# Side-chain replacements in a nanobody against an anti-sigma factor antagonist

The target is an anti-sigma factor antagonist from Oceanospirillales.

Target sequence: MALELYLEEYHELAVITLEGALLASNADYLQNAVTLLLEDGYSRIVIDCEDLISMNSDGLAVLSDLVRELSSRESEGRLVLCNVSTRIRGLIHLSGLDQFLETVSGKNHAIDRVMH

Starting nanobody, numbered sequentially along the chain: EVQLVESGGGLVQPGGSLRLSCAASGRTALLKTMAWFRQAPGQEREFVAGINAVALETLYADSVRGRFTNSRDNSKNTLYLQMNSLRAEDTAVYYCAAMRYRRNVRPDDPSDYDYWGQGTLVTVSS

This is the structural model for those sequences.
């Protein structure tokens, strides 16, 4: 299975639910979707990983690039991950990105985190 | 909110061509698919062509494949339908439609589309 995205909107906040696998071959799909959201004025993004089965280092690089882009474009830009599996959390840690990629336990917590 | 405005309809002879445009405005980043539907008098709305918001893939109804080309200009948030080799059976009101990112949607099912334009009339007659 490739990658599917689902979007929910809360004012200036968008929640993107990832389904399937985030890989080099489909990473541009997520990048492009977030870029369009930023152009429409969304500055706070939650990435919900509940249905994300796998991710490799190329997928992780896209997430890191998105965090950097949000930080550089607006003072209120923020990206938070939630529902991250133990395997994917391990990838984040082994890649040295656990301090850079903010993760929280659930969607409601992530929504609260990006709003404050 | 998203607003869709179609243009380019008109009267054309069989074998002729028309190019329809659909300008999208508002919060268009929420849109997964934009599509063309058409409705002839006394008929239900019929899927014509659809394209993903990031221009990854285009779908066509069998009746128009090879004659119609769907495309999107992301810089102008505009969807185009190039209609060639037009036939009398292509006469209809053509609608632009868009759907949000939701689960379990069908790109050819009009009930899954959230936003609709007002339509532009295409008449093909000899």
């Amino acid at each position: 299975m490739a990658l599917e995205l689902y979007l929910e909107e809360y004012h200036e906040l968008a929640v993107i639910t990832l389904e399937g696998a985030l890989l080099a071959s489909n990473a541009d799909y997520l990048q492009n979707a977030v870029t369009l959201l930023l152009e429409d004025g969304y500055s706070r993004i939650v990435i919900d990983c509940e249905d994300l089965i796998s991710m490799n280092s190329d997928g992780l690089a896209v997430l890191s690039d998105l965090v950097r882009e949000l930080s550089s474009r607006e003072s209120e830009g923020r990206l938070v991950l939630c529902n991250v599996s133990t395997r994917i959390r391990g990838l984040i840690h082994l890649s040295g990105l656990d301090q850079f990629l903010e993760t929280v336990s659930g969607k409601n917590h992530a929504i609260d985190r990006v709003m404050h | 909110e998203v607003q869709l405005v179609e243009s380019g309809g008109g009267l054309v002879q069989p074998g002729g061509s028309l190019r329809l445009s659909c300008a999208a405005s508002g919060r268009t980043a929420l849109l997964k698919t934009m599509a063309w539907f058409r409705q002839a008098p006394g008929q239900e709305r019929e899927f014509v062509a659809g394209i993903n918001a990031v221009a990854l893939e285009t779908l066509y109804a069998d009746s128009v494949r090879g004659r119609f080309t769907n495309s999107r200009d992301n810089s102008k948030n505009t969807l185009y339908l190039q209609m060639n080799s037009l036939r009398a059976e292509d006469t209809a009101v053509y609608y632009c439609a868009a759907m949000r990112y939701r689960r379990n949607v069908r790109p050819d099912d009009p009930s899954d589309y959230d936003y609709w334009g007002q339509g532009t009339l295409v008449t093909v007659s000899s």

All structures and binding outcomes here are computed, and none has been checked by experiment.

## Step 1: T28A+N52D

With T28A+N52D in place, predicted binding is weaker than for the running best, which is the starting design. The binder loses a hydroxyl in CDR1 and gains a negative charge in CDR2. Neither version docks in a reliable position, so there are no contacts to explain the difference.

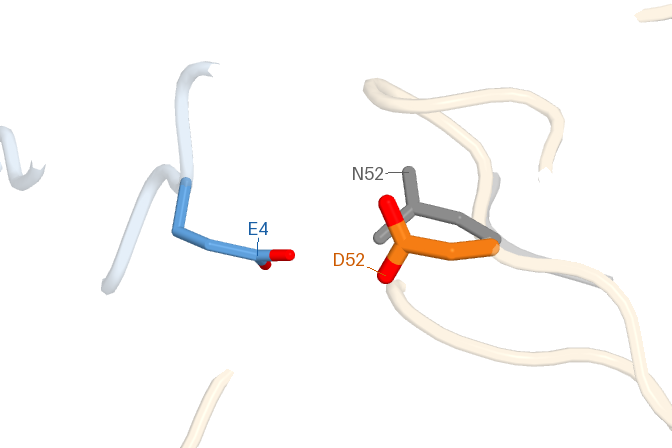
N52D near target Glu4, with the old binder laid onto the new pose, the old side chain in gray, the new one in orange and target residues in blue. Dashes in these pictures mark polar contacts in a single prediction; the text goes by what most predictions agree on, which may be fewer bonds.

## Step 2: R27F

The modeled complex suggests that R27F loosens binding relative to the running best. An aromatic ring replaces a flexible, positively charged side chain in CDR1. The binder's placement is again uncertain before and after, so the cause stays open, and Arg27 remains.

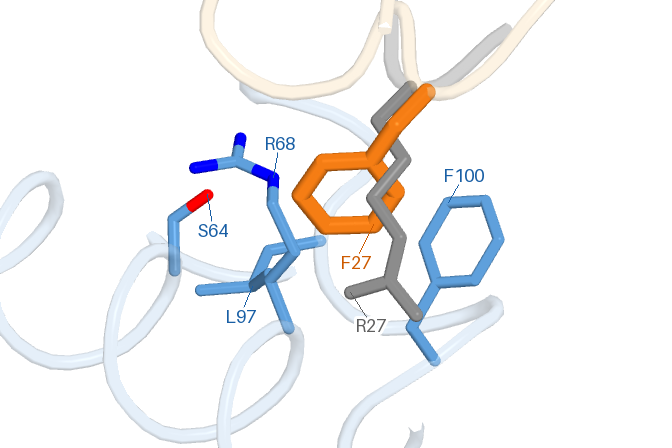
R27F with target Ser64, Arg68, Leu97 and Phe100, the old binder laid onto the new pose.

## Step 3: R102K

After R102K, the binder is predicted to bind tighter, and it becomes the running best. This CDR3 replacement keeps the positive charge but trades a broad guanidinium group for a small amine. Lys102 only grazes target Tyr6, too little to explain the gain.

There is now a credible pose, however. Binder Tyr101 lies on the target strand at Leu5, Tyr6 and Leu7, while binder Lys32 forms a salt bridge with target Glu4. Binder Ala29 sits against the target's helical Leu36, Leu37 and Asp40, and its backbone hydrogen-bonds to that aspartate.

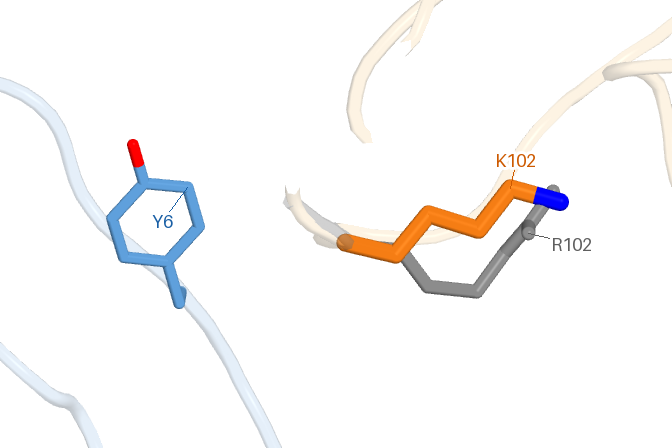
R102K beside target Tyr6.

## Step 4: A29P+N52E+Y101F

In the prediction, A29P+N52E+Y101F appears to compromise binding severely. The variant has no dependable pose and is dropped. Binder Asn52 had no lasting contact, whereas Tyr101 rested on the target strand and Ala29 on the helix. Proline lacks an amide hydrogen and restricts the backbone, so it could break the hydrogen bond to target Asp40, though this step cannot separate the three replacements.

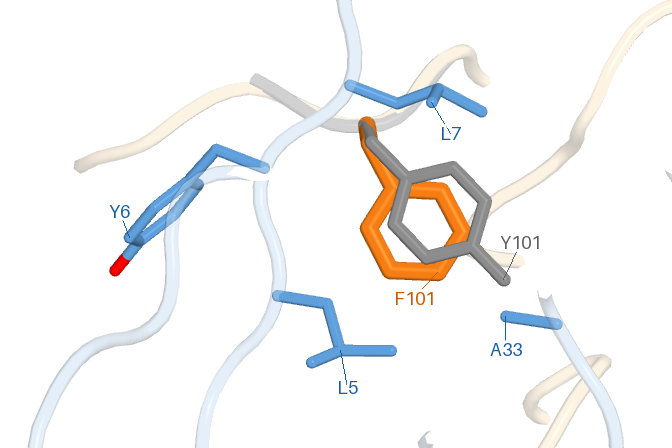
Y101F with target Leu5, Tyr6, Leu7 and Ala33, the variant laid onto the earlier design's pose.

## Step 5: K32A+M99L+R106S

With K32A+M99L+R106S in place, modeled binding is far weaker than for the running best, and the docking becomes uncertain. Of the three binder residues, only Lys32 had a steady partner, target Glu4, and alanine cannot make that salt bridge. Its loss is a plausible cause, but Met99 and Arg106 might also help shape CDR3. All three stay as they were.

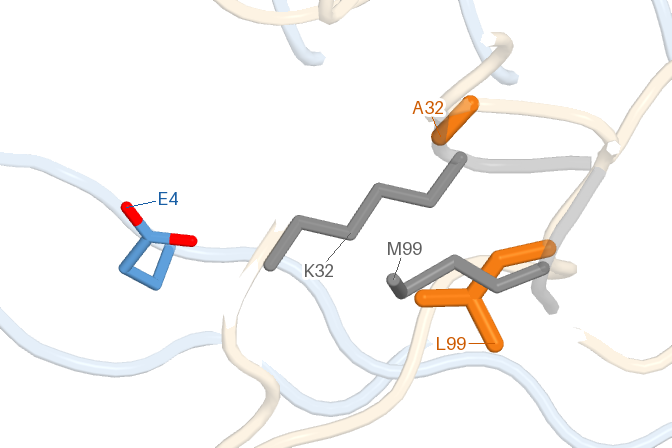
K32A and M99L with target Glu4, the variant laid onto the earlier design's pose.

## Step 6: N52E+Y101F+N104G

The modeled complex suggests that N52E+Y101F+N104G tightens binding greatly, and all three replacements enter the running best. Where binder Asn52 had no stable partner, the longer Glu52 packs against target Tyr29 and hydrogen-bonds to it. Binder Phe101 keeps the ring contacts with target Leu5, Tyr6 and Leu7 and adds a main-chain hydrogen bond with Leu7, so the tyrosine hydroxyl seems dispensable.

Binder position 104 stays off the target as either residue, while binder Arg27 picks up a hydrogen bond to the backbone of target His11. No single replacement can claim the gain. Still, N52E and Y101F were both in step 4, which sharpens the suspicion of the proline there.

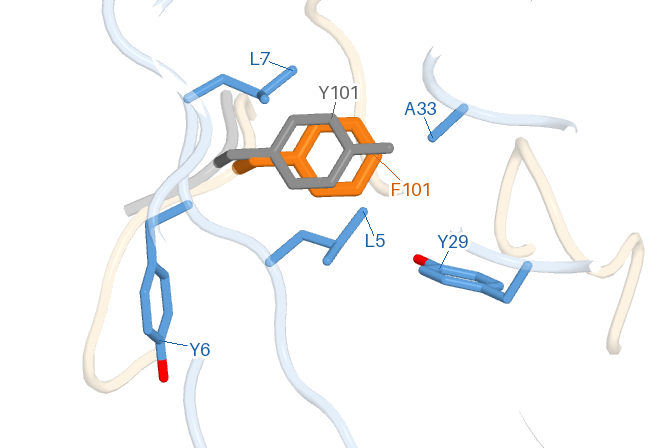
Y101F with target Leu5, Tyr6, Leu7, Tyr29 and Ala33.

## Step 7: G26L+T28V+L30G

After G26L+T28V+L30G, the binder is expected to bind far more loosely, and no clear pose survives. In the running best, Gly26 brushes target Asp40, the Thr28 backbone hydrogen-bonds to it, and Leu30 packs on target Leu7 and Glu9. Glycine at 30 removes that packing and makes CDR1 more flexible, while the other two replacements could disturb the backbone facing Asp40. The set is dropped.

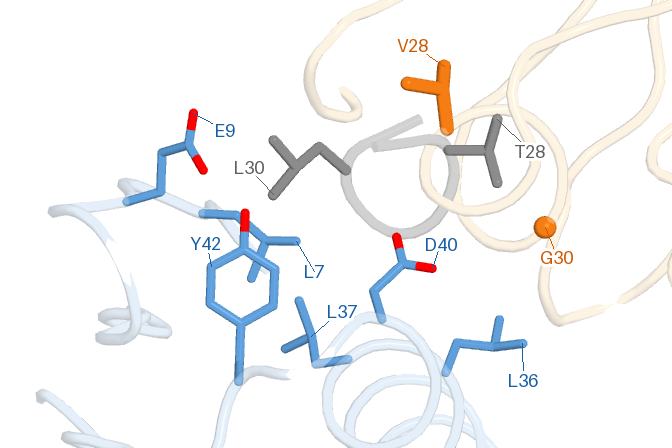
L30G and T28V with target Leu7, Glu9, Leu36, Leu37, Asp40 and Tyr42, the variant laid onto the earlier design's pose.

## Step 8: T33I+V54I

By the calculation, T33I+V54I appears to boost binding, and the pair joins the running best. Binder Val54 touched target Tyr29, Asn32 and Ala33. The larger Ile54 keeps Tyr29 and Ala33, which suit a hydrophobic partner, and leaves the polar Asn32. Binder position 33 has no steady contact before or after, but binder Phe101 now also reaches target Tyr29. Better packing around that ring may be the benefit, whichever replacement brings it about.

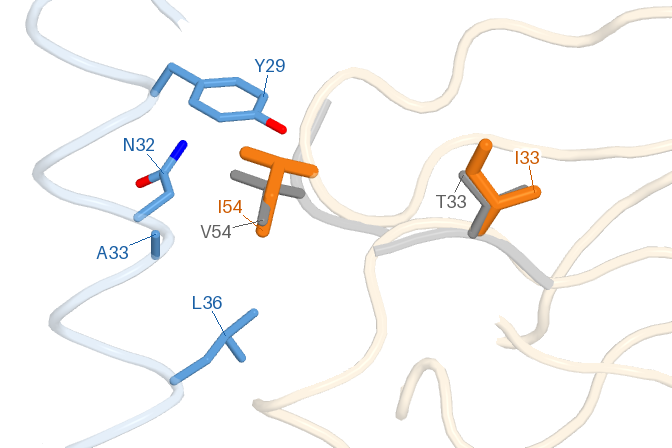
V54I and T33I with target Tyr29, Asn32, Ala33 and Leu36.

## Step 9: L30D+E52Y+R103G

With L30D+E52Y+R103G in place, predicted binding is much weaker than for the running best. The variant cannot be placed with confidence and is discarded. Each binder loop gives up something: Leu30 packed on target Glu9, Glu52 hydrogen-bonded to target Tyr29, and Arg103 lay on target Tyr6 while forming salt bridges with Glu19 and Asp51. Aspartate at 30 would bring like charges together, tyrosine at 52 may be too bulky, and glycine cannot stand in for arginine. Any of these might be enough.

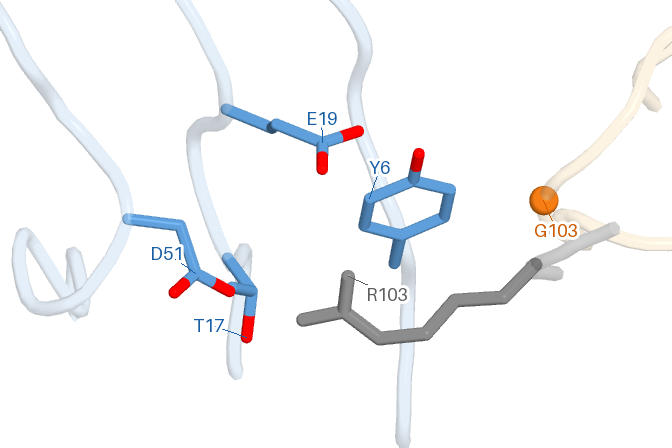
R103G with target Tyr6, Thr17, Glu19 and Asp51, the variant laid onto the earlier design's pose.

## Step 10: G26L+I54V

The modeled complex suggests that G26L+I54V loosens binding, so the running best stands. The pose holds, and binder Val54 returns to target Tyr29, Asn32 and Ala33. Binder Leu26 finds no steady partner where glycine had skimmed target Asp40.

The rest of CDR1 rearranges. Arg27 loses a hydrogen bond to target Tyr42, Thr28 loses its backbone bond to target Asp40, and target Leu37 is now met by Leu30 instead of Ala29. Glycine at 26 may permit a backbone shape that seats this loop, although the smaller residue at 54 could share the blame.

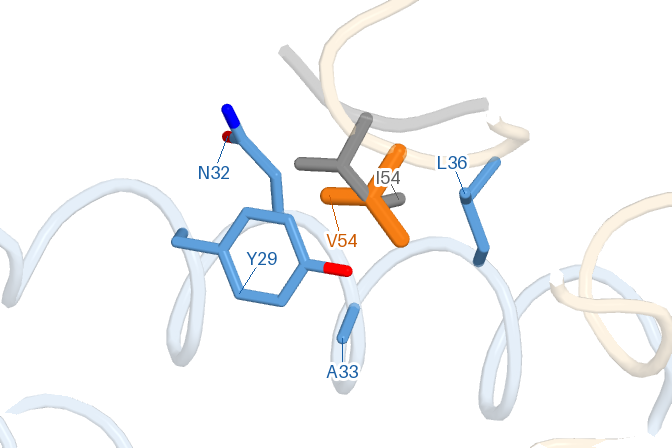
I54V with target Tyr29, Asn32, Ala33 and Leu36.

## Step 11: E52N+I54V

After E52N+I54V, the binder is predicted to bind far more loosely, and its pose becomes unreliable. Both CDR2 residues had contacted target Tyr29, and both are kept. Valine at 54 was compatible with a defined pose in steps 6 and 10, which points toward E52N. The shorter, neutral asparagine probably cannot reach the tyrosine as glutamate does. Asn52 did allow a pose in step 3, so its cost seems to depend on the surrounding residues.

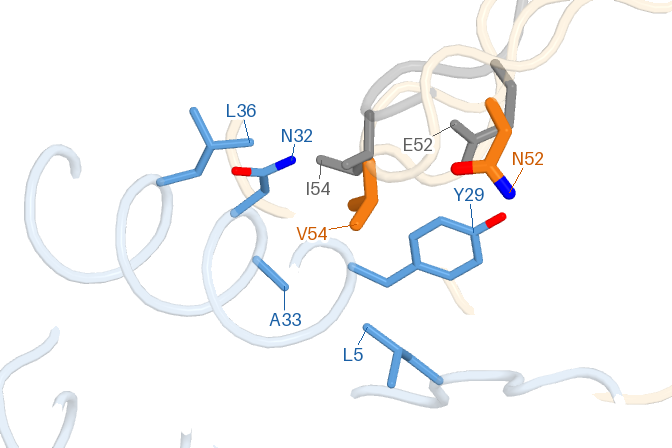
I54V and E52N with target Leu5, Tyr29, Asn32, Ala33 and Leu36.

## Step 12: A29P+E52A+A55V

In the model, A29P+E52A+A55V appears to compromise binding badly, leaving no trustworthy pose, and it is not kept. Proline again threatens the binder's backbone bond to target Asp40. In CDR2, alanine at 52 cannot offer a side-chain hydrogen bond to target Tyr29, and valine adds branching where Ala55 rested against that ring. With two sites disturbed together, the damage cannot be apportioned.

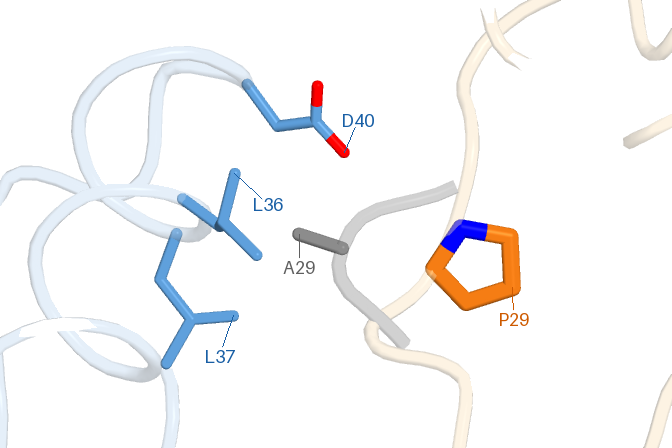
A29P with target Leu36, Leu37 and Asp40, the variant laid onto the earlier design's pose.

## Step 13: A29S+K102A+R103Y

With A29S+K102A+R103Y in place, computed binding is far weaker than for the running best. The docking is no longer well defined, and the set is dropped. Serine puts a hydroxyl where the binder's Ala29 methyl met target Leu36 and Leu37. Binder Lys102 had little direct contact to lose, but tyrosine at 103 cannot keep the salt bridges to target Glu19 and Asp51. CDR3 also sheds two positive charges beside an acidic patch, which probably adds to the cost.

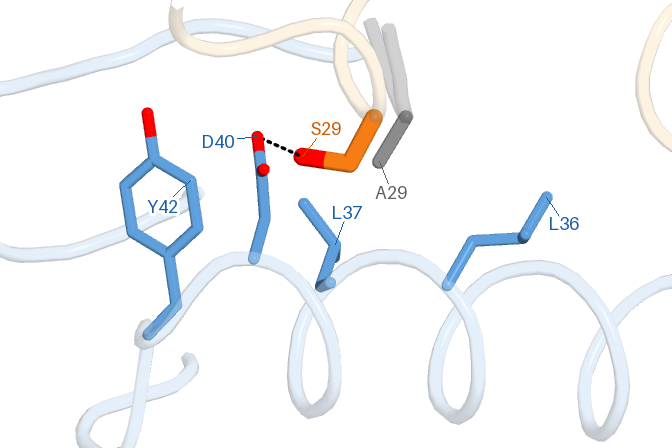
A29S with target Leu36, Leu37, Asp40 and Tyr42.

## Step 14: G26K+A29K

The modeled complex suggests that G26K+A29K loosens binding greatly, and the running best is unchanged. A pose remains, with CDR1 seated differently. Binder Lys26 makes no lasting contact. Binder Lys29 leaves the helix that alanine packed on and turns to target Glu9, lying against it and hydrogen-bonding to its backbone.

Binder Leu30 moves from target Glu9 to Leu36 and Leu37, and binder Lys32 gains a hydrogen bond to target Tyr29. As in step 10, the bonds from binder Arg27 to target Tyr42 and binder Thr28 to target Asp40 disappear. Lysine seems too large for the alanine's niche, and the new contacts apparently do not repay the losses.

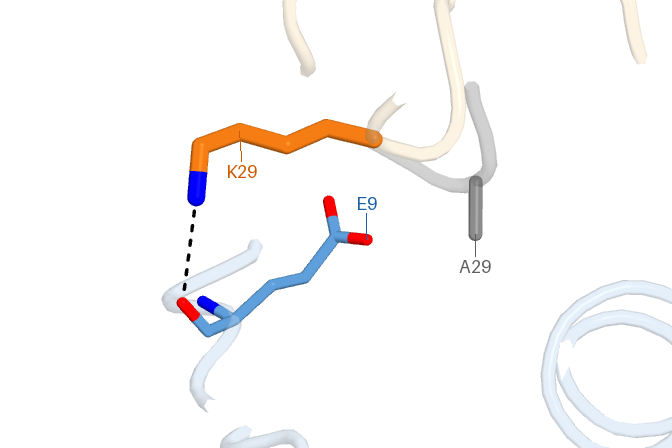
A29K with target Glu9, the old binder laid onto the new pose.

## Step 15: A55L+R100F

After A55L+R100F, the binder is expected to bind much more loosely, with no convincing pose, so neither replacement is kept. Binder Ala55 packed on target Tyr29, and leucine may crowd that ring, as valine may have in step 12. Binder Arg100 made only glancing contact with target Leu7 and Glu9, but phenylalanine removes a positive charge near the glutamate. Either change could be responsible.

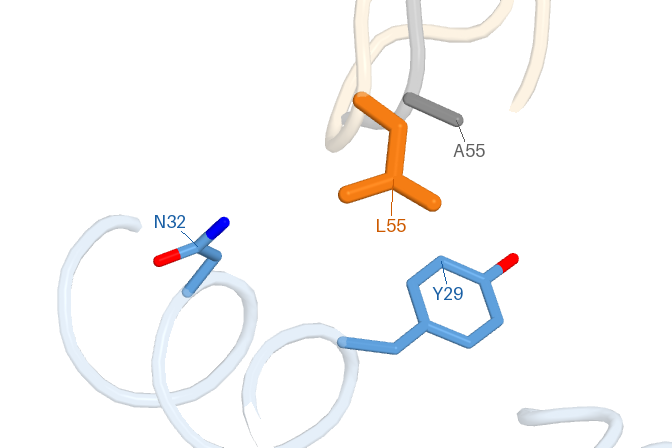
A55L with target Tyr29 and Asn32.

## Step 16: G26N+R103Y

By the prediction, G26N+R103Y appears to compromise binding heavily. The binder's position becomes uncertain, and the pair is discarded. Tyrosine at 103 might still pack on target Tyr6, but it has no positive charge for Glu19 and Asp51. Asparagine adds a side chain at binder position 26, near target Asp40. Since leucine and lysine there both left a pose standing, the missing arginine is the likelier cause, though it is never replaced alone.

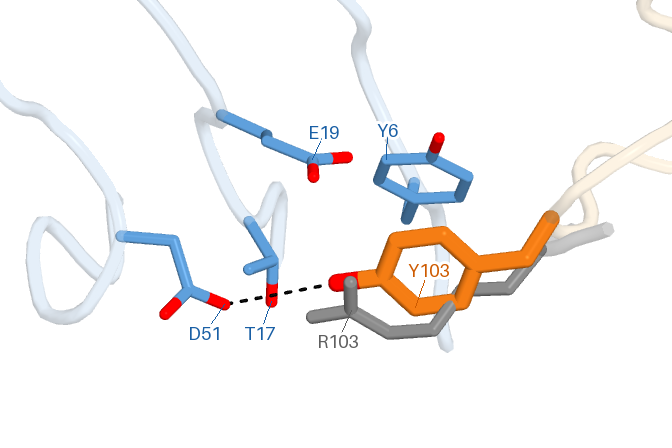
R103Y with target Tyr6, Thr17, Glu19 and Asp51.

## Step 17: A29P

With A29P in place, predicted binding is far weaker than for the running best, and no reliable pose remains. Here the proline acts alone, so it could also account for the losses in steps 4 and 12. Binder Ala29 fits a methyl against target Leu36 and Leu37 while its backbone bonds to Asp40. Proline is also nonpolar, so the trouble probably lies in its missing amide hydrogen or its rigid ring. Alanine stays.

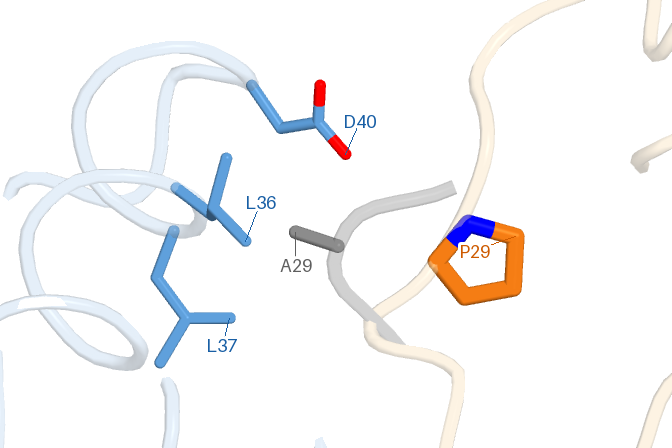
A29P with target Leu36, Leu37 and Asp40, the variant laid onto the earlier design's pose.

## What this target wants from a binder

The best design overall comes from step 8 and carries T33I+N52E+V54I+Y101F+R102K+N104G. It has a confidently modeled interface and is predicted to bind far better than the start.

Best design: EVQLVESGGGLVQPGGSLRLSCAASGRTALLKIMAWFRQAPGQEREFVAGIEAIALETLYADSVRGRFTNSRDNSKNTLYLQMNSLRAEDTAVYYCAAMRFKRGVRPDDPSDYDYWGQGTLVTVSS

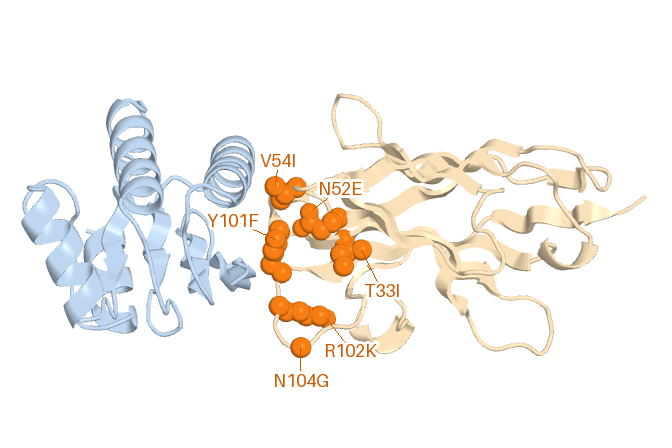
The whole final complex, with the target in pale blue, the binder in pale orange and side chains that differ from the start as orange spheres.

In CDR1, the predictions favor a small alanine at 29 against target Leu36 and Leu37, with the backbone at 28 and 29 free to bond to target Asp40. Around it they favor glycine at 26, leucine at 30 packing on target Glu9, and positive side chains facing the acids. Arg27 pairs with target Glu9 while also engaging Tyr42, and Lys32 pairs with target Glu4.

In CDR2, they favor surrounding target Tyr29 with a hydrogen-bonding glutamate at 52, a hydrophobic isoleucine at 54 and a small alanine at 55. In CDR3, they favor phenylalanine at 101, lying along target Leu5 to Leu7 and reaching Tyr29, and arginine at 103 for target Tyr6, Glu19 and Asp51. Lysine is preferred to arginine at 102, for reasons the contacts leave unclear.

The clearest thing to avoid is proline at binder position 29. The predictions also disfavor polar or long side chains there, replacing Gly26, shortening Glu52, enlarging Ala55 and removing the positive charges that face the target's acids, although these lessons rest on replacements made in combination.